# Mutations in a minibinder designed against a Clostridiales aminotransferase-fold enzyme

The target was an aminotransferase class V-fold PLP-dependent enzyme from Clostridiales bacterium.

Target sequence: MGGLVSLGSSIKYLENIGMNKIKRYILNLKDYLMQSLKELNKEYKRPIIRMITRDMCAVCSNLSLGIVSFNVEGIESLEIAQILSDNNIYVRENNDCMNIQKQFIRVSLGIYNTKQDIDIFIQTLKKIIDYYL

Starting binder sequence: SEEERKKILIRIVKRMYKHDKRKTKRDRKKNKGKSKKIFKKEMKIVKKNFKIMMSLLKQGDLESASRFISAIIMA

Predicted starting complex, target first:
Amino acid sequence: MGGLVSLGSSIKYLENIGMNKIKRYILNLKDYLMQSLKELNKEYKRPIIRMITRDMCAVCSNLSLGIVSFNVEGIESLEIAQILSDNNIYVRENNDCMNIQKQFIRVSLGIYNTKQDIDIFIQTLKKIIDYYL
Amino acid sequence: SEEERKKILIRIVKRMYKHDKRKTKRDRKKNKGKSKKIFKKEMKIVKKNFKIMMSLLKQGDLESASRFISAIIMA
């Protein structure tokens, strides 16, 4: 009598465990990307890569686990996004706030991403930044 | 849009030209033995690359222009 009911409860329990593991994985990737951007900043005379805090934009809220937003001082985000796209690295350039003149780059991390994907992104971003300096 | 992409690529190519000219001058300064002939050769290459990229953009061949741009930046 409890088999199907017990199985249904066990499936929901396992789905919750799986969701928590997914959240931790995505948070680990987010932390890795943020740390990688901070380390890249150390290669320059000042921290020109400016991370957009969650208080500055609704799309960067705490509920967006896999999202990192930043801009680079002295380089248009639209130009960076275009060069990344031309190298098969797809990020969003975000200017959804119609009254804000600043643009930023939005990186969206999902379950299919790896630390290697982040390393390639950082290497490409470094080449773009170094070319403009 | 396609027209917006073209505008962005033109801005990128103009910035690349300015950078490459500055880099070539900077490299000559650092390498005291570098001859006038070598400098002129390098400057000729910078000008040729700019003309090729701008020509592709003016023709509307954004894919070829973008590949050329990436090859230079990622070299």
């Amino acid at each position: 009598m409890g088999g199907l009911v017990s199985l249904g409860s066990s499936i929901k329990y396992l789905e919750n465990i799986g969701m928590n593991k997914i959240k931790r994985y995505i948070l680990n990737l987010k932390d890795y990307l943020m740390q990688s951007l901070k380390e890249l900043n150390k290669e320059y005379k000042r921290p020109i890569i400016r991370m957009i805090t969650r208080d500055m934009c609704a799309v960067c809220s705490n509920l967006s686990l896999g999202i990192v937003s930043f801009n680079v001082e002295g380089i248009e985000s639209l130009e960076i996004a275009q060069i990344l796209s031309d190298n098969n690295i797809y990020v969003r350039e975000n200017n959804d706030c119609m009254n804000i003149q600043k643009q930023f780059i939005r990186v969206s991390l999902g379950i299919y991403n790896t630390k290697q994907d982040i390393d390639i992104f950082i290497q490409t971003l470094k080449k773009i930044i170094d070319y403009y300096l | 849009s396609e027209e917006e992409r073209k505008k962005i690529l033109i801005r990128i190519v103009k910035r690349m030209y300015k950078h490459d000219k500055r880099k070539t001058k900077r490299d000559r300064k650092k390498n005291k033995g570098k001859s006038k002939k070598i400098f002129k050769k390098e400057m000729k290459i910078v000008k040729k690359n700019f003309k090729i990229m701008m020509s592709l953009l003016k023709q509307g061949d954004l894919e070829s222009a973008s590949r050329f741009i990436s090859a230079i930046i990622m070299a």

All structures and binding outcomes described here were computational predictions, not experimental measurements.

## Trial 1: R15I + I72M

Once R15I + I72M was introduced, the predicted interaction weakened. In the parent sequence, R15 on helix 1 formed a salt bridge with target E79 and lay against target Y132, while I72 on helix 3 contacted target Y131. The variant could not be placed reliably on the target. Isoleucine offers no polar group to a carboxylate, a plausible cost, although I72M may also have contributed.

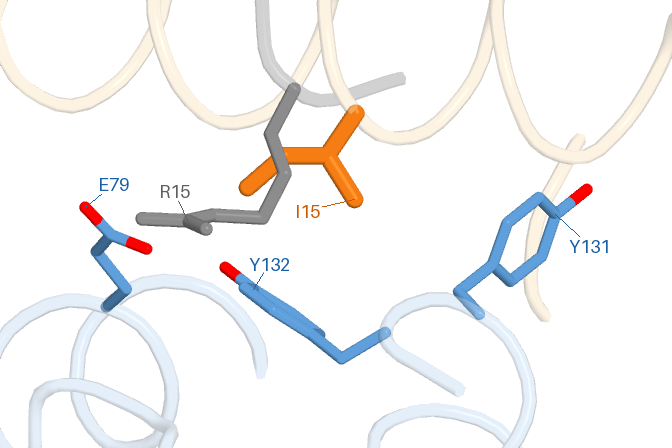
R15I beside target E79, Y131 and Y132, with the old side chain in gray, the new one in orange and target residues in blue. The close-ups each come from a single predicted structure, whose polar contacts are dashed; the text counts only contacts that most of the models share.

## Trial 2: R15Y + M74Q

The net result of R15Y + M74Q was poorer predicted binding. Binder M74, near the end of helix 3, had rested among target N87, T124, K127 and I128, with its backbone hydrogen-bonded to K127. No dependable complex emerged. Glutamine may have been too polar for this partly hydrophobic site, and tyrosine removed the charge that had paired binder position 15 with target E79.

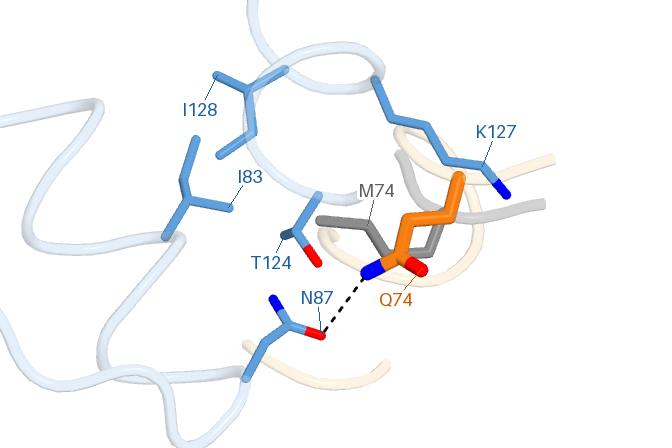
M74Q among target I83, N87, T124, K127 and I128.

## Trial 3: R11Q + S70H

Adopting R11Q + S70H was predicted to reduce binding. Binder R11 on helix 1 had formed a salt bridge with target E79, and S70 on helix 3 a hydrogen bond with target N87. The variant's position was uncertain, but neutral glutamine cannot form a salt bridge, and histidine may have been too bulky to replace serine.

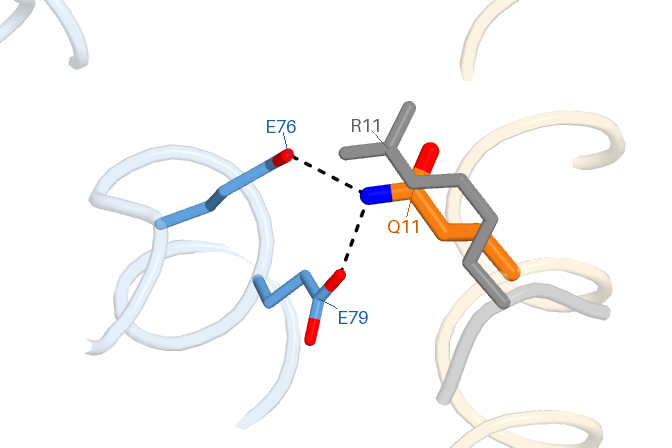
R11Q near target E76 and E79.

## Trial 4: I72P

I72P was a large loss for modelled binding. Binder I72 had leaned on target Y131, and the proline variant had no well-defined binding mode. Proline lacks the amide hydrogen used in helical hydrogen bonding, so it probably distorted the end of helix 3, which also presented I73 and M74 to the target.

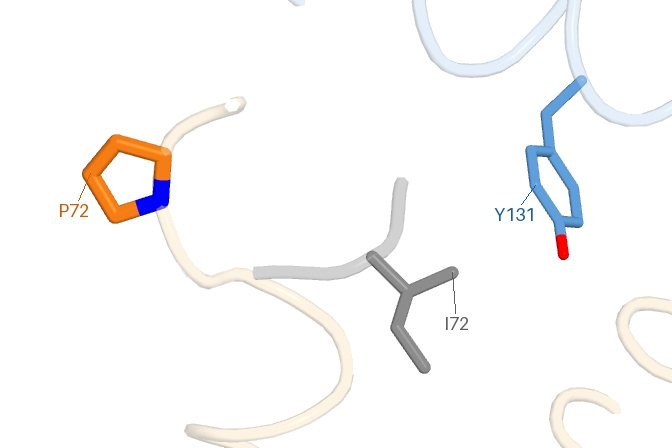
I72P near target Y131, with the variant superimposed on the parent pose.

## Trial 5: I12N + M74T

The I12N + M74T variant was flagged as probably binding far more loosely than the parent sequence in the prediction. Binder I12 on helix 1 had fitted against target E79, Q82 and I83. Both mutations replaced hydrophobic interface residues with short polar ones, which are costly to remove from water. Packing may therefore have suffered on both helices, although no reliable structure showed this.

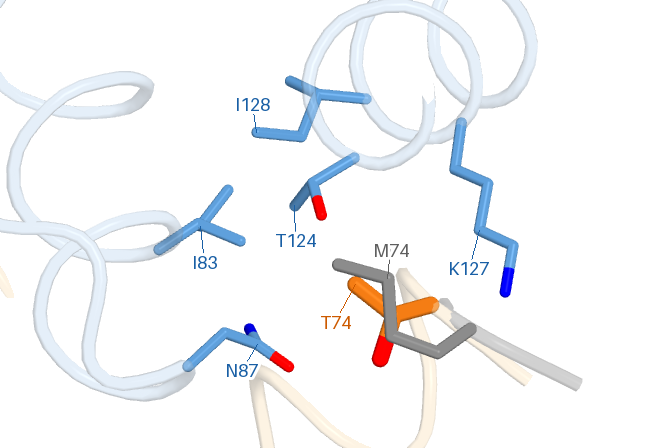
M74T with target I83, N87, T124, K127 and I128.

## Trial 6: I8L + R11Y

With I8L + R11Y in place, the computed interaction was severely undermined. Binder I8 on helix 1 had contacted target L78, E79 and Q82; the new contacts could not be assigned. Leucine preserved hydrophobicity but changed branching, whereas tyrosine removed the charge binder R11 had offered target E79. The latter was the larger chemical change, but neither was tested alone.

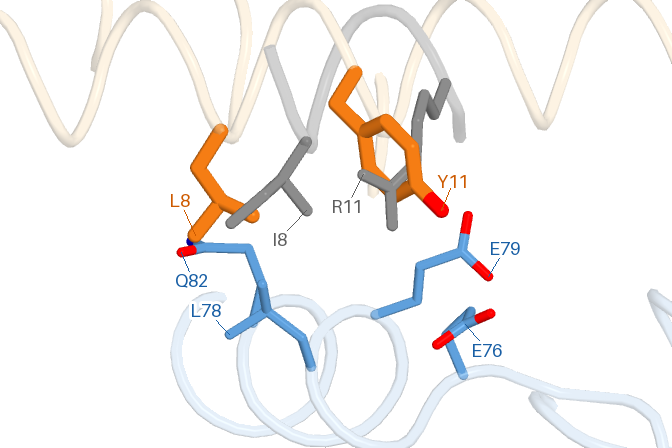
I8L + R11Y beside target E76, L78, E79 and Q82.

## Trial 7: R5F + M16E

Overall, R5F + M16E gave much poorer predicted binding. On binder helix 1, R5 had paired with target D86 and lain along target Q82, while M16 had rested on target Y131. The variant did not settle into a credible complex. Phenylalanine could not replace the salt bridge, and charged glutamate was presumably a poor substitute for methionine against an aromatic ring.

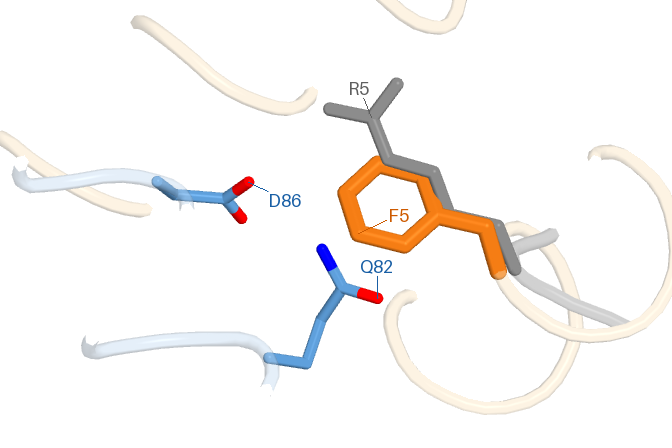
R5F near target Q82 and D86, with the variant overlaid on the parent pose.

## Trial 8: I45R + M74F

Taking on I45R + M74F was predicted to improve binding. Binder position 45, on helix 2, made no persistent target contact before or after. F74 lacked the backbone hydrogen bond to target K127, but kept the packing against N87, T124, K127 and I128 and also reached I83. Elsewhere, binder H19 gained packing against target Y132 and a hydrogen bond to its backbone.

The broad phenyl ring plausibly filled the site better than methionine, although an indirect contribution from R45 could not be excluded. Both mutations entered the parent sequence.

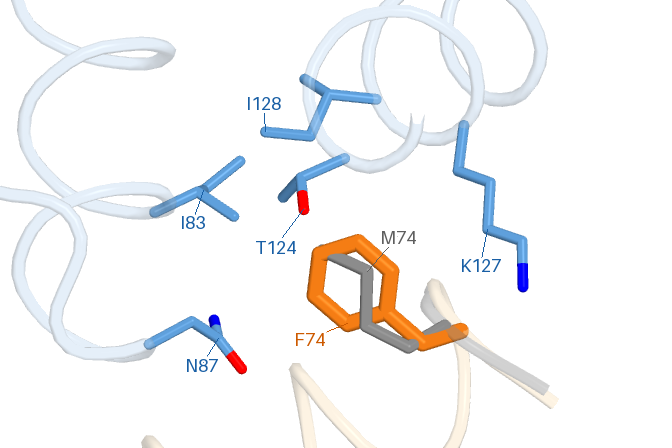
M74F among target I83, N87, T124, K127 and I128.

## Trial 9: I73Q + F74V

I73Q + F74V was a major setback for predicted binding. Binder I73 on helix 3 had occupied a hydrophobic patch formed by target I83, I128 and Y131, adjoining the site of binder F74. The variant's placement was unresolved. Glutamine's polarity and valine's short reach probably left this surface poorly covered.

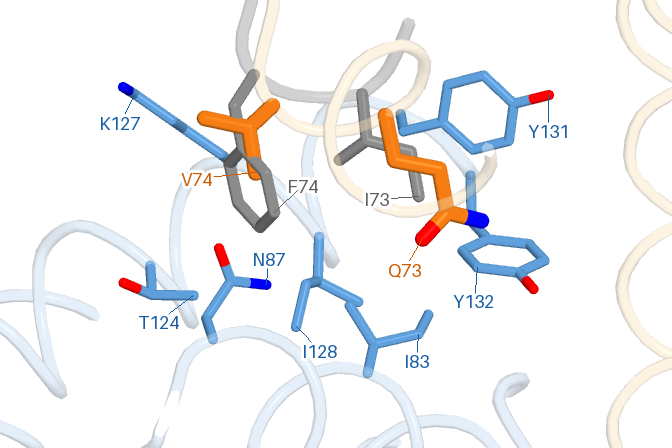
I73Q + F74V with target I83, N87, T124, K127, I128, Y131 and Y132.

## Trial 10: I12R + I73D

I12R + I73D was expected to bind far more loosely than the parent sequence. The two binder isoleucines had converged on target I83 from different helices. No trustworthy arrangement was obtained for their replacements, but burying charged groups against that nonpolar side chain would likely carry a heavy desolvation cost.

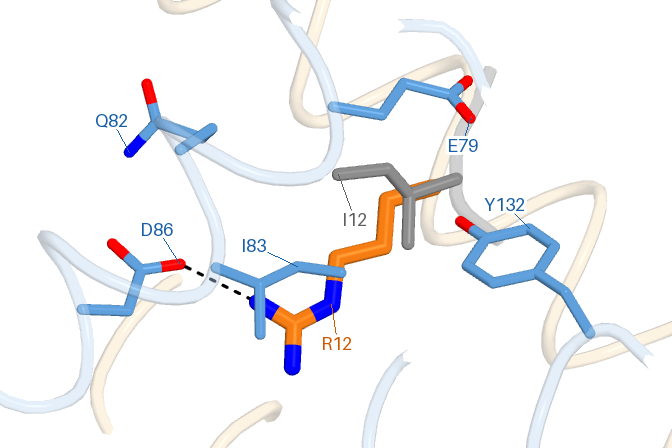
I12R beside target E79, Q82, I83, D86 and Y132.

## Trial 11: H19A + K44R

Once H19A + K44R was made, the predicted interaction was greatly strengthened. Binder H19 on helix 1 had packed against target Y132 and bonded to its backbone, whereas A19 only grazed Y131 and Y132. Binder position 44, on helix 2, had no lasting target contact with either side chain. Farther along helix 1, R22 gained hydrogen bonds to the backbone of target Y132 and L133, and K23 gained one to that of target D130.

The small alanine may have let helix 1 settle against the target's C-terminal end, though its effect was not separated from that of K44R. Both mutations were carried forward.

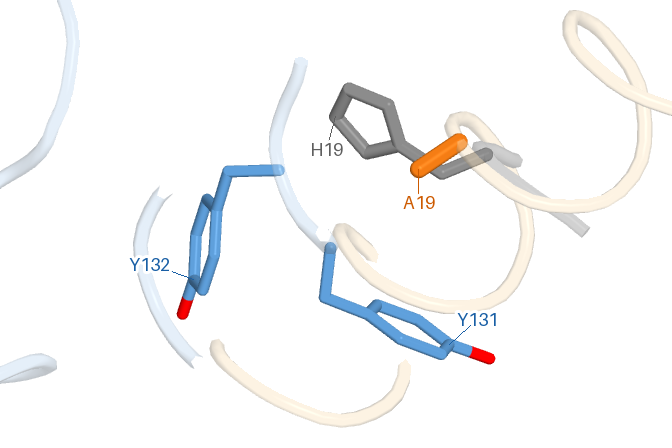
H19A near target Y131 and Y132.

## Trial 12: I8F + L9V

The outcome for I8F + L9V was much weaker computed binding. On binder helix 1, I8 had contacted target L78 and Q82, while L9 only brushed target Q82 and D86. The variant could not be positioned with confidence, so contacts did not explain the loss. Crowding by phenylalanine and valine's lower helix propensity were both possible causes.

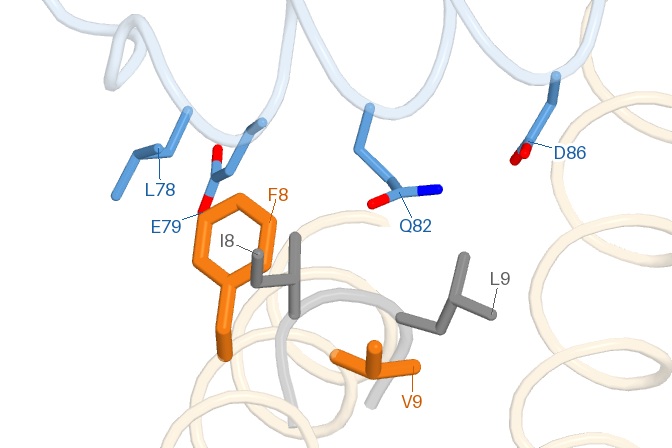
I8F + L9V with target L78, E79, Q82 and D86.

## Trial 13: R5D

Introducing R5D was predicted to cause a large loss of binding. Binder R5 had formed a salt bridge with target D86 and packed along Q82; D5 kept only a marginal contact with Q82. Binder R22 also lost its hydrogen bond to the backbone of target L133. This single mutation suggested that a long, positive side chain mattered here, with aspartate both too short and of the same charge as target D86.

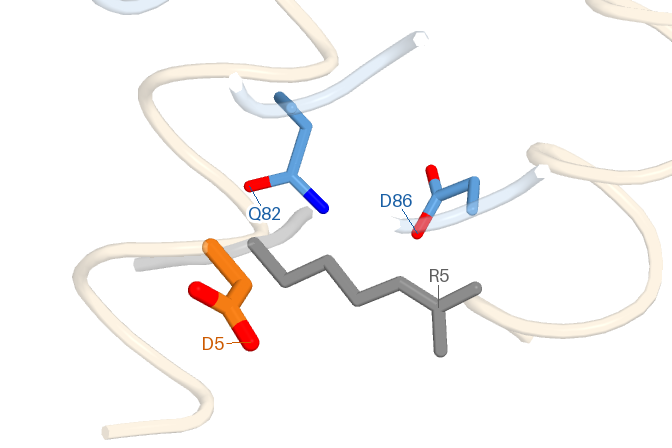
R5D beside target Q82 and D86.

## Trial 14: K23R + I73N

The prediction marked K23R + I73N as probably much looser than the parent sequence. Binder K23 had hydrogen-bonded to the backbone of target D130 and Y131, which arginine could in principle also do. Asparagine at binder position 73 seemed the likelier liability, given the hydrophobic patch it would face. With two mutations and no reliable complex, this remained an inference.

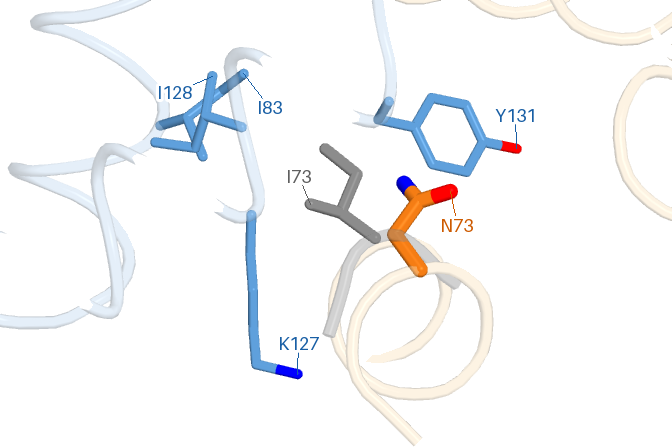
I73N near target I83, K127, I128 and Y131, with the variant superimposed on the parent pose.

## Trial 15: R15L + S70A

After R15L + S70A, the modelled interaction was sharply weakened. Leucine could not reproduce the salt bridge from binder R15 to target E79, and alanine lacked the hydroxyl of binder S70, the hydrogen-bond partner of target N87. The variant's binding mode was undetermined, but losing a polar contact on each interface helix was a reasonable explanation.

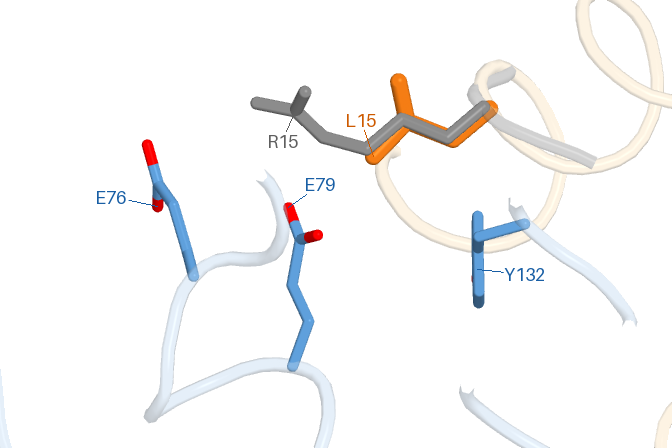
R15L with target E76, E79 and Y132.

## Trial 16: D20L + I73F

Taken together, D20L + I73F gave far poorer predicted binding. Binder D20 on helix 1 had touched target Y131 and formed a hydrogen bond with it that a leucine side chain cannot make. Phenylalanine kept binder position 73 hydrophobic but may have been too large for the space among target I83, I128 and Y131. No dependable structure distinguished these possibilities.

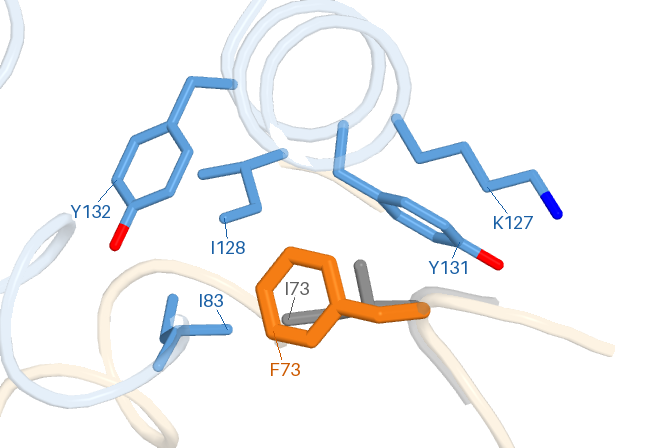
I73F among target I83, K127, I128, Y131 and Y132.

## Trial 17: S70E + I73L

A binder carrying S70E + I73L was predicted to bind less well. Binder E70 contacted target D86 and N87, but lost serine's hydrogen bond to N87 and placed a negative charge close to D86. Binder L73 still met target I83 and Y131 but no longer reached I128. Charge repulsion and less complete packing could each have contributed.

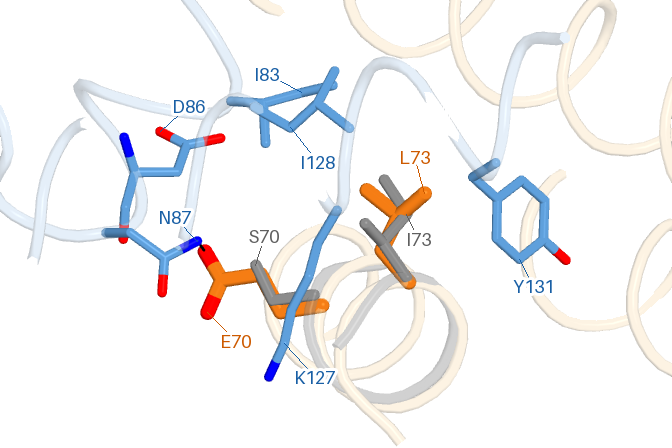
S70E + I73L beside target I83, D86, N87, K127, I128 and Y131.

## Trial 18: R22F + K23F

R22F + K23F was a heavy loss for computed binding. Binder R22 had hydrogen-bonded to the backbone of target Y132 and L133, and K23 to that of target D130 and Y131. The variant had no clear position on the target. Phenyl rings cannot donate such bonds, so helix 1 probably lost its hold on the target's C-terminal end.

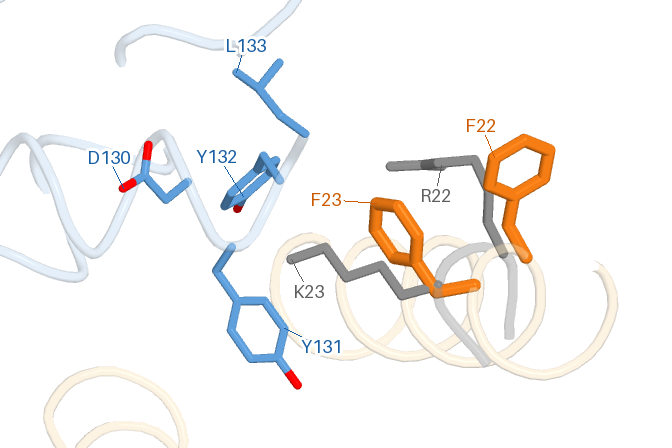
R22F + K23F near target D130, Y131, Y132 and L133, with the variant overlaid on the parent pose.

## Trial 19: R15H

R15H was predicted to be probably tighter-binding than the parent sequence. Binder H15 exchanged arginine's salt bridge with target E79 for a hydrogen bond and retained the packing against E79 and Y132. A salt bridge was thus apparently dispensable here. The compact imidazole may have combined polar bonding and packing with less flexibility than arginine, whereas isoleucine and leucine lacked a donor and tyrosine held its donor farther out. The mutation was retained.

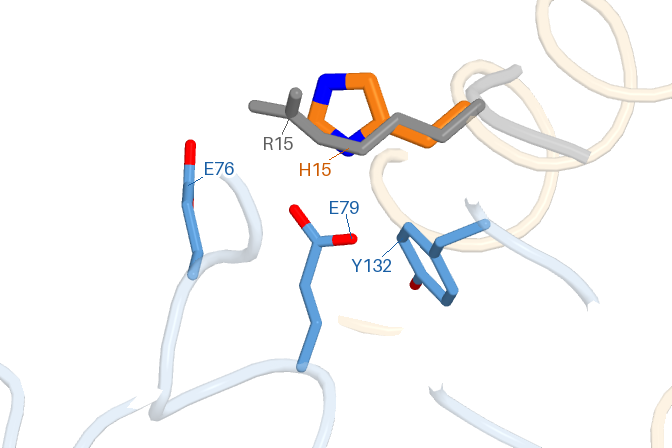
R15H beside target E76, E79 and Y132.

## Final design: R15H + H19A + K44R + I45R + M74F

The best design came from trial 19. Its predicted binding was far better than that of the starting design, and its interface was modelled with confidence.

Final binder sequence: SEEERKKILIRIVKHMYKADKRKTKRDRKKNKGKSKKIFKKEMRRVKKNFKIMMSLLKQGDLESASRFISAIIFA

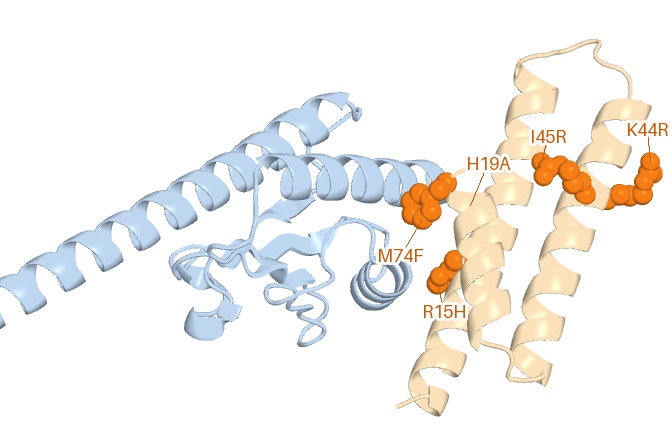
The whole final complex, with the target in pale blue, the binder in pale orange and side chains that differ from the start as orange spheres.

## What the predictions favored against this target

The predictions favored hydrophobic coverage of target I83, I128 and Y131 by binder helices 1 and 3. The best design used isoleucine at positions 12, 72 and 73, methionine at 16 and phenylalanine at 74, with I8 extending the packing toward target L78. Shape appeared to matter too: every variant replacing I8 or I73 fared worse, even with another nonpolar residue, although each carried a second mutation.

Around this core, the target's acidic and amide groups favored complementary partners. Binder R5 paired with target D86, R11 with target E76 and E79, and H15 with target E79, while binder S66, S70 and D20 hydrogen-bonded to target D86, N87 and Y131, respectively. Toward the end of helix 1, the preferred arrangement was a small alanine at 19 followed by long, basic R22, K23 and R26, which bonded to the backbone of target residues D130 to L133.

Single mutations argued most directly against aspartate at binder position 5 and proline at 72. Paired mutations suggested also avoiding polar or charged residues in the hydrophobic core, a short side chain at 74, negative charge near target D86, and nonpolar replacements for the hydrogen-bonding residues at 15, 20, 22, 23 and 70.